Side-chain swaps in an antibody Fv directed at CadC

The target is the bacterial cadmium resistance transcriptional regulatory protein CadC.

Target sequence: MPISEYELVMKAVGDGTRARILKLLENGELCVSDIRKVLFLGQSTVSQHLSLLRKAGLVDIRRQGRRSVYSLTACRSNRYAAPMLALLLGWLGDDSRVRADRRRLARLAKAGGSAPARPTDG

Starting Fv, with VH and VL each numbered sequentially: VH: EVQLVESGGGLVQPGGSLRLSCAASGFTISSYDMHWVRQAPGKGLEWVASINANDGSTSYADSVKGRFTISADTSKNTAYLQMNSLRAEDTAVYYCARGGGTTNSSSKEYIGFLYWGQGTLVTVSS VL: DIQMTQSPSSLSASVGDRVTITCRASQSILFYLAWYQQKPGKAPKLLIYSASKLQSGVPSRFSGSRSGTDFTLTISSLQPEDFATYYCQQDLTGELVTFGQGTKVEIK

The predicted pose of the binder on its target:
Amino acid sequence: MPISEYELVMKAVGDGTRARILKLLENGELCVSDIRKVLFLGQSTVSQHLSLLRKAGLVDIRRQGRRSVYSLTACRSNRYAAPMLALLLGWLGDDSRVRADRRRLARLAKAGGSAPARPTDG
Amino acid sequence: EVQLVESGGGLVQPGGSLRLSCAASGFTISSYDMHWVRQAPGKGLEWVASINANDGSTSYADSVKGRFTISADTSKNTAYLQMNSLRAEDTAVYYCARGGGTTNSSSKEYIGFLYWGQGTLVTVSS
Amino acid sequence: DIQMTQSPSSLSASVGDRVTITCRASQSILFYLAWYQQKPGKAPKLLIYSASKLQSGVPSRFSGSRSGTDFTLTISSLQPEDFATYYCQQDLTGELVTFGQGTKVEIK
């Protein structure tokens, strides 16, 4: 149902926290722990946001050992997801919170807080 | 294994019609997007049309809209391209290609066009 | 419409050379970009999908990368079987697919 797919995507991206999560994922896959540390949110809150993003077809999930790793979708389960992500790539780059999130992620990576995430496979 | 075989090409006069067929084997066409891509002699690749045979949705390049119709017959596992009002610039080799998955039981991951047929030549000339 | 501008249109190179081919999208397509190789009289062959993922059976000397709307196919050490024409393809929506105009790689 095209209208239902449209609604799922629009509701998912209409939240500021979920938009920040999507902007973080533009540079590669992240686990819940990394996202939680960057956004200063509880794990259950981040997991709920990621669940909504996945249900809308905006993110893919992959198991890596005992942890779940999320990436921007490489699938076409919702016809509006990839075009919306492409638009979002050009948006919010000048937002102060998005910029702060990116700086915090970079600091976390420098401090050795996480090993480099495995490349997304197929 | 997976094969795509195009047929139905030939010589036709401007304003004429042809129907191309793409017979698929090794997979069920309702499980994947199917595409037609053409290549004029000495030129590059041009996407023409796509169909999701599971839900029947279609899309077309502007250069062929209103003149070409893509369709599928799942009982014959075959995609078709009906070409009407043919013009000299439609002269090309026409390839059939398989895209990404369309159903619950097939991956919807984007992987590009992995399988192609051998092509069938359409010549539009008086 | 999304335009794919591929450069160069042709190049001459020797076996062993590092070859770089670029495509620029007229707007964001994320990583919905594939690279194909085509030899005369043959159908195209998929090399790279999702901008950087190597298709099974393709030699590791081929690689792809993305920077914004700029995409690069690299052949680290050109082999005799690599003389062919290369095409990029965007497929952001699945509804409107666009190929670059092609890059012919010729023996010097």

All structures and binding outcomes described here come from computation, not from measurement.

1. The first design combines VH p.Ser106Phe and p.Glu109Val in CDR-H3 with VL p.Thr93Tyr in CDR-L3, and is expected to be a stronger binder than the starting Fv. VH Ser106 has no steady partner, whereas phenylalanine lies against CadC strand residues Ile61 and Arg63. VH Val109 packs against target Ala74 and Cys75, which glutamate only grazes. VL Tyr93 trades a backbone hydrogen bond with target Arg76 for contact with Pro83, and VH Lys108 loses its contact with target Ser77. Added nonpolar packing plausibly explains the gain, and all three swaps are carried forward.

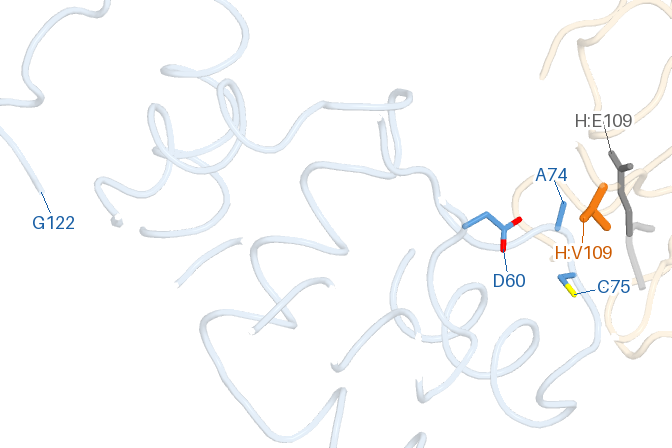
VH p.Glu109Val, with the old side chain in gray, the new one in orange, and CadC Asp60, Ala74 and Cys75 in blue. These views use one predicted model apiece and draw its polar contacts as dashes; the text follows the consensus of the predictions, so the two can differ.

2. Together, VH p.Gly101Asp and p.Asn104Gly in CDR-H3 and VL p.Phe31Tyr in CDR-L1 are predicted to be severely damaging. In the best design so far, VH Gly101 and Asn104 hydrogen-bond to the CadC backbone at Arg76 and Arg54, respectively, while VL Phe31 rests on target Leu72 and Thr73. The variant cannot be placed reliably on CadC, and the effects of the new charge, lost amide and added hydroxyl cannot be separated. None is kept.

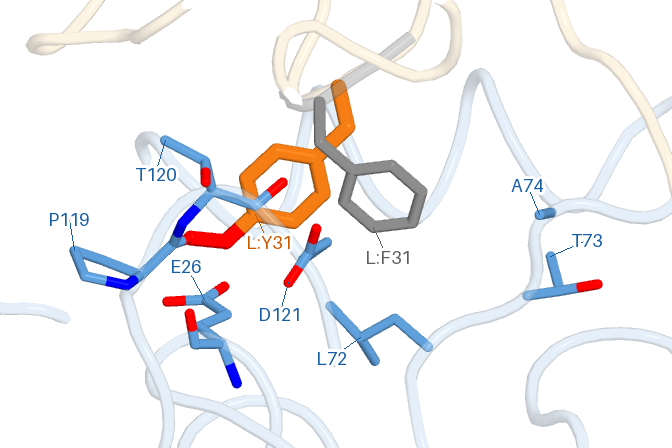
VL p.Phe31Tyr beside CadC Leu72, Thr73 and Ala74.

3. With VH p.Ile111Trp in CDR-H3, the Fv is expected to be a much weaker binder. Isoleucine sits against Ala74 in a CadC loop, and no dependable binding arrangement emerges with tryptophan. The indole may be too bulky for this spot, so isoleucine stays.

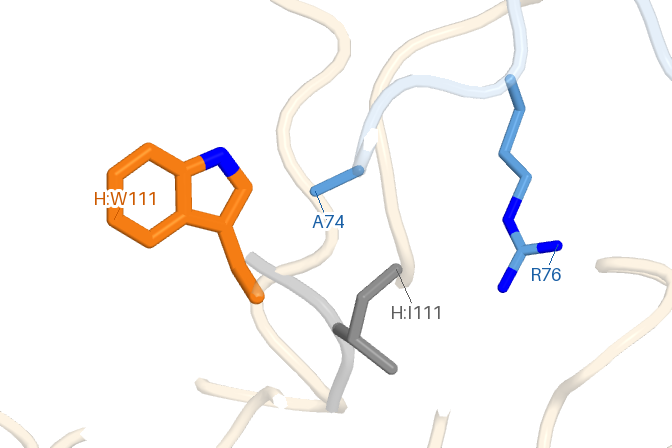
VH p.Ile111Trp, overlaid on the earlier design's pose, with CadC Ala74 and Arg76.

4. The CDR-L1 swap VL p.Leu30Arg is predicted to be highly damaging. Leucine meets a nonpolar helical patch formed by CadC Leu85, Ala86 and Leu89. The modelled complex with arginine is uncertain, but burying a charge on this patch would probably cost hydration with little in return. Leucine is retained.

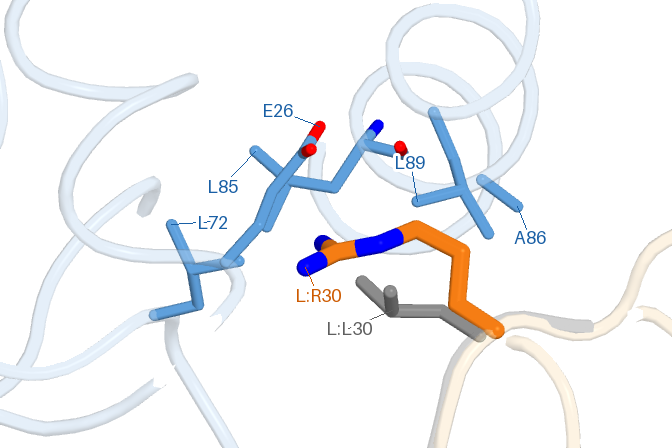
VL p.Leu30Arg, superimposed on the earlier design's pose, with CadC Leu72, Leu85, Ala86 and Leu89.

5. In CDR-H3, VH p.Phe106Asp is predicted to be tolerated, with little change either way. The ring's packing against CadC Ile61 and Arg63 disappears, and aspartate finds no lasting contact. This suggests that the packing contributes little. Design 1 remains the best design so far.

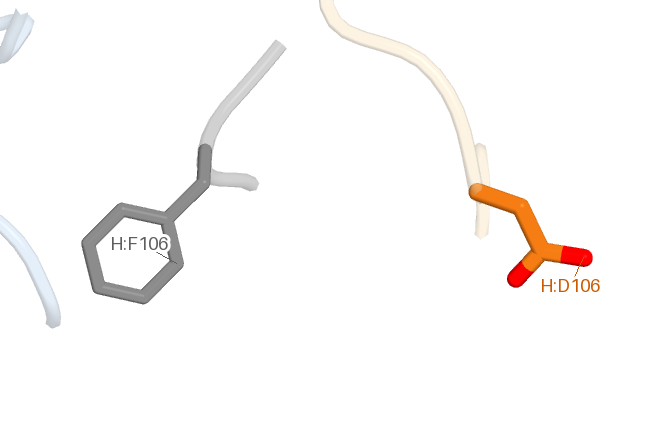
VH p.Phe106Asp, with the old binder overlaid on the new pose and no CadC residue near enough to draw.

6. Pairing VH p.Gly101Ile in CDR-H3 with VL p.Tyr32Phe in CDR-L1 is expected to give a far weaker binder. Beforehand, VH Gly101 shares a main-chain hydrogen bond with CadC Arg76, while VL Tyr32 bonds to the backbone of target Thr73 and touches Ala82. Afterwards, the Fv has no reliable placement. Phenylalanine lacks tyrosine's hydrogen-bonding hydroxyl, and isoleucine restricts the backbone more than glycine does. Either could be responsible, and both are dropped.

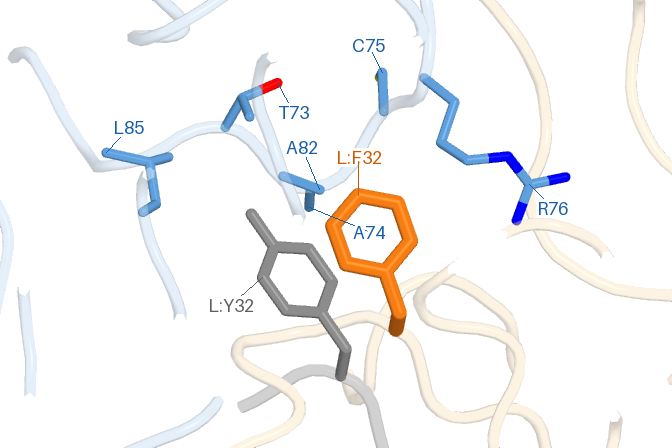
VL p.Tyr32Phe near CadC Thr73, Arg76 and Ala82.

7. VL p.Leu92Tyr, in CDR-L3, is predicted to be very damaging. Leucine fits against CadC helix residues Ala82, Pro83 and Ala86 and makes a backbone hydrogen bond with target Arg76. Tyrosine yields no trustworthy complex, perhaps because its long, flat ring cannot match that fit. The swap is discarded.

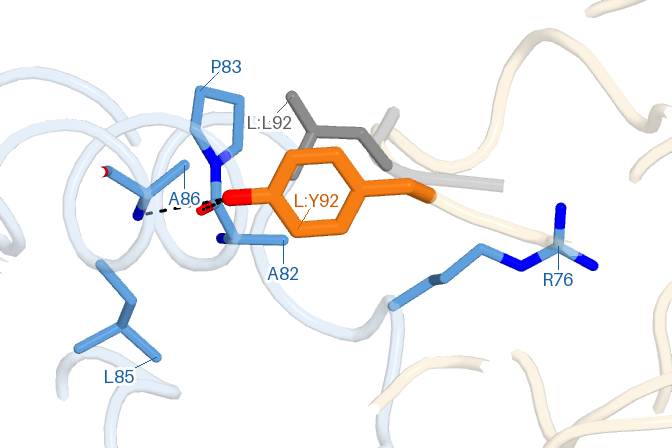
VL p.Leu92Tyr with CadC Arg76, Ala82, Pro83 and Ala86.

8. A design carrying VH p.Phe106Glu in CDR-H3 is expected to bind about as well as the best design so far. Glutamate gives up the contacts with CadC Ile61 and Arg63 and makes no steady ones of its own. Elsewhere, VL Lys53 gains a hydrogen bond to the backbone of target Pro119, and VH Val109 stops packing against target Ala74. The ring again appears dispensable, but with nothing gained overall it stays.

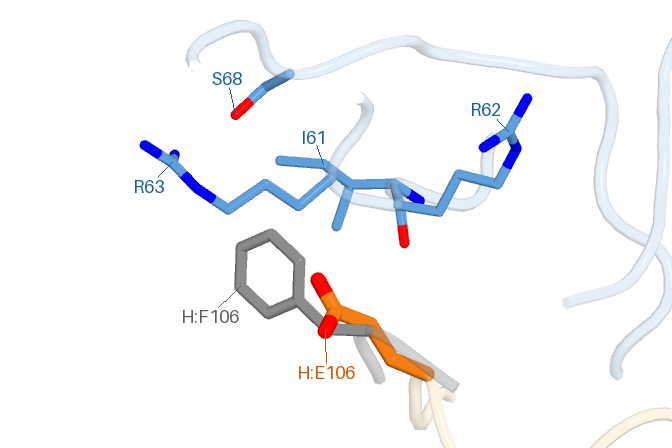
VH p.Phe106Glu alongside CadC Ile61, Arg62, Arg63 and Ser68.

9. The reversion VH p.Phe106Ser in CDR-H3, joined by VL p.Phe31Leu in CDR-L1, is predicted to be severely damaging. The VH ring had covered CadC Ile61 and Arg63, and the VL ring CadC Leu72 and Thr73; without them, the binding mode is unresolved. Because VH position 106 accepts aspartate and glutamate and began as serine, suspicion falls on the loss of VL Phe31, although that swap is not isolated. Both rings are retained.

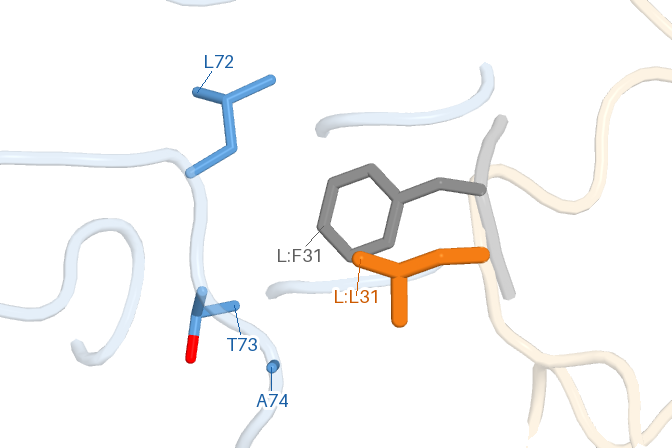
VL p.Phe31Leu next to CadC Leu72, Thr73 and Ala74.

10. An Fv with VH p.Phe106Trp in CDR-H3 and VL p.Leu30Gln in CDR-L1 is expected to be a much weaker binder. The swaps replace the ring lying on CadC Ile61 and Arg63 and the leucine lying on CadC Leu85, Ala86 and Leu89, and the new contacts cannot be assigned with confidence. A polar amide on the nonpolar helix patch is the likelier cause, in line with design 4, though tryptophan's bulk may contribute. Neither is adopted.

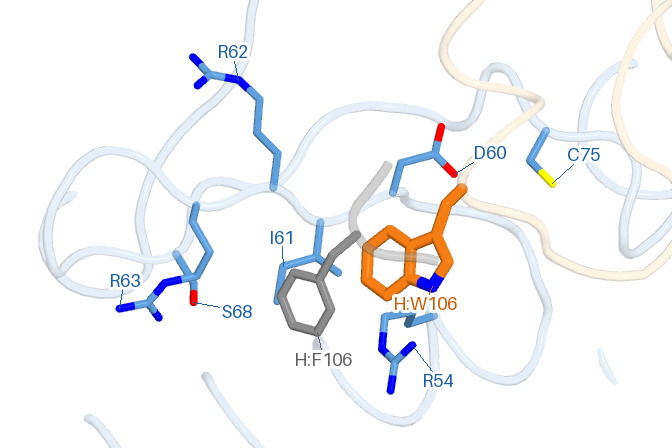
VH p.Phe106Trp, overlaid on the earlier design's pose, with CadC Ile61, Arg62 and Arg63.

11. On its own, the CDR-H3 reversion VH p.Val109Glu is predicted to be damaging. Valine's packing against CadC Ala74 and Cys75 shrinks to a glancing contact with Ala74. VH Tyr110 regains a main-chain hydrogen bond with that alanine, but this does not make up the loss. A compact nonpolar side chain seems to suit this loop, which implies that valine contributes to the gain in design 1. It is kept.

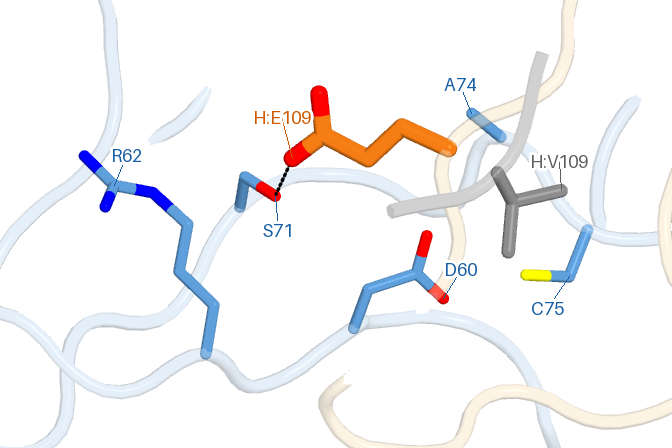
VH p.Val109Glu among CadC Asp60, Arg62, Ala74 and Cys75.

12. Introducing VL p.Leu92Phe in CDR-L3 is expected to produce a far weaker binder. Leucine contacts CadC Ala82, Pro83, Ala86 and Arg76, whereas phenylalanine leaves the complex poorly defined. Read with design 7, this points to the ring's size or shape as the problem, rather than tyrosine's hydroxyl. Leucine remains.

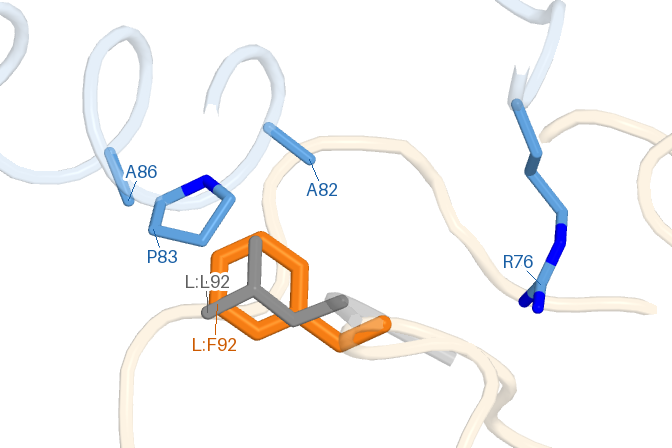
VL p.Leu92Phe beside CadC Arg76, Ala82, Pro83 and Ala86.

13. The CDR-L3 swap VL p.Glu95Tyr is predicted to be advantageous. Glutamate has no stable partner, but tyrosine packs against CadC Met1. Aromatic rings pair well with methionine, and this contact may outweigh the accompanying loss of packing between VH Val109 and target Cys75. This becomes the best design so far.

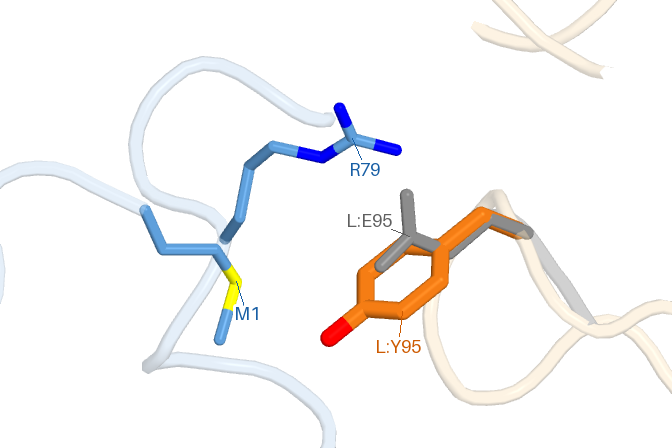
VL p.Glu95Tyr with CadC Met1 and Arg79.

14. With VH p.Ser107Asp in CDR-H3 and VL p.Ile29Leu in CDR-L1, the Fv is expected to be a stronger binder than design 13. Neither serine nor aspartate at VH position 107 holds a steady contact here, and VL position 29 goes from no steady contact to merely brushing CadC Ala86. The contacts do not explain the gain. Both swaps are carried forward.

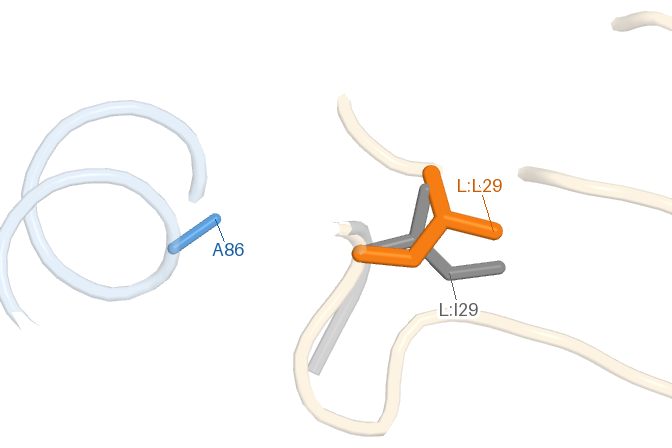
VL p.Ile29Leu near CadC Ala86.

15. Combining VH p.Gly101Trp in CDR-H3 with VL p.Asp91Tyr and p.Gly94Leu in CDR-L3 is predicted to be advantageous. VH Trp101 loses glycine's main-chain hydrogen bond with CadC Arg76 and has no steady contact. VL Tyr91 only skims that arginine, giving up a salt bridge and a backbone hydrogen bond. VL Leu94, however, packs against target Arg76 and Arg79, where glycine scarcely reached Arg76. The Fv also shifts. VH Ser105 now touches target Arg62 and bonds to the backbone of Arg63, while VH Asp107 forms a salt bridge with target Arg54. Hydrogen bonds from VH Ser57 to target Arg79 and from VH Asn104 to target Arg54 are lost, as is the contact of VH Ile111 with target Ala74. The gain may reflect the whole rearrangement, so no single swap takes the credit. All three are kept.

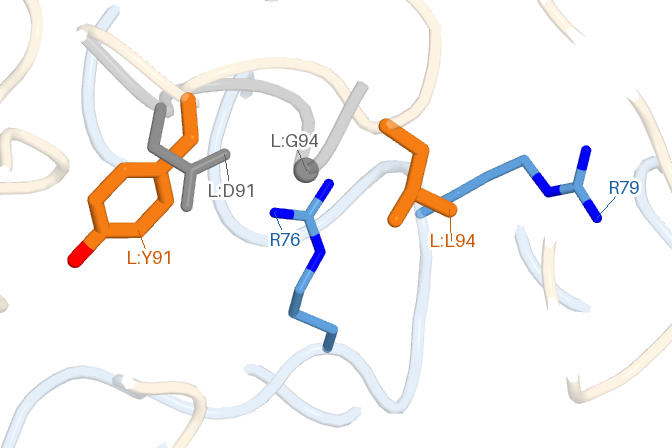
VL p.Gly94Leu and p.Asp91Tyr with CadC Arg76 and Arg79.

Design 15 is the best overall, carrying the swaps from designs 1, 13, 14 and 15. Its interface is modelled with confidence, and it is expected to be a much stronger binder than the starting Fv.

Final sequence: VH: EVQLVESGGGLVQPGGSLRLSCAASGFTISSYDMHWVRQAPGKGLEWVASINANDGSTSYADSVKGRFTISADTSKNTAYLQMNSLRAEDTAVYYCARGGWTTNSFDKVYIGFLYWGQGTLVTVSS VL: DIQMTQSPSSLSASVGDRVTITCRASQSLLFYLAWYQQKPGKAPKLLIYSASKLQSGVPSRFSGSRSGTDFTLTISSLQPEDFATYYCQQYLYLYLVTFGQGTKVEIK

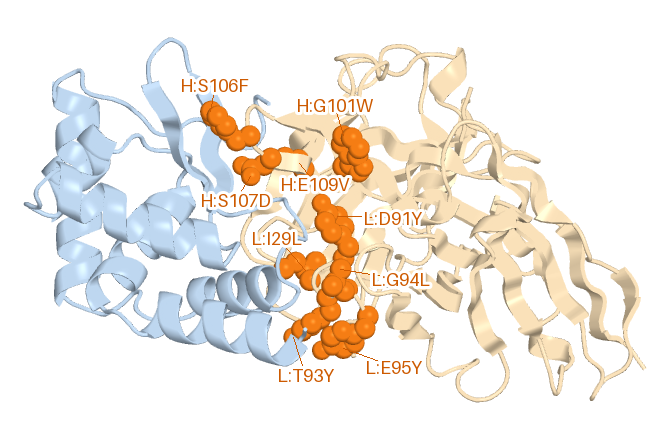
The final complex, with CadC in pale blue, the Fv in pale orange and side chains that differ from the start as orange spheres.

Against CadC, the predictions favor closely fitted nonpolar packing supported by hydrogen bonds to the target backbone. Leucines at VL positions 30 and 92 cover the target helix surface from Ala82 to Leu89. Along the target stretch from Leu72 to Arg76, VL Phe31 and VH Val109 supply packing, while VL Tyr32 and VH Tyr110 supply hydrogen bonds. Tyrosine is preferred to glutamate at VL position 95, although its contact with target Met1 is not evident in the final complex.

That complex also pairs VH Asp55 and Asp107 with target Arg79 and Arg54, respectively, and sets VL Leu94 against target Arg76 and Arg79, though none of these contributions is isolated. VH position 106 accepts phenylalanine or an acidic residue. The predictions disfavor arginine at VL position 30, aromatic rings at VL position 92, glutamate at VH position 109 and tryptophan at VH position 111. Less certainly, since the evidence comes from combined swaps, they also argue against glutamine at VL position 30 and against replacing VL Phe31 or Tyr32.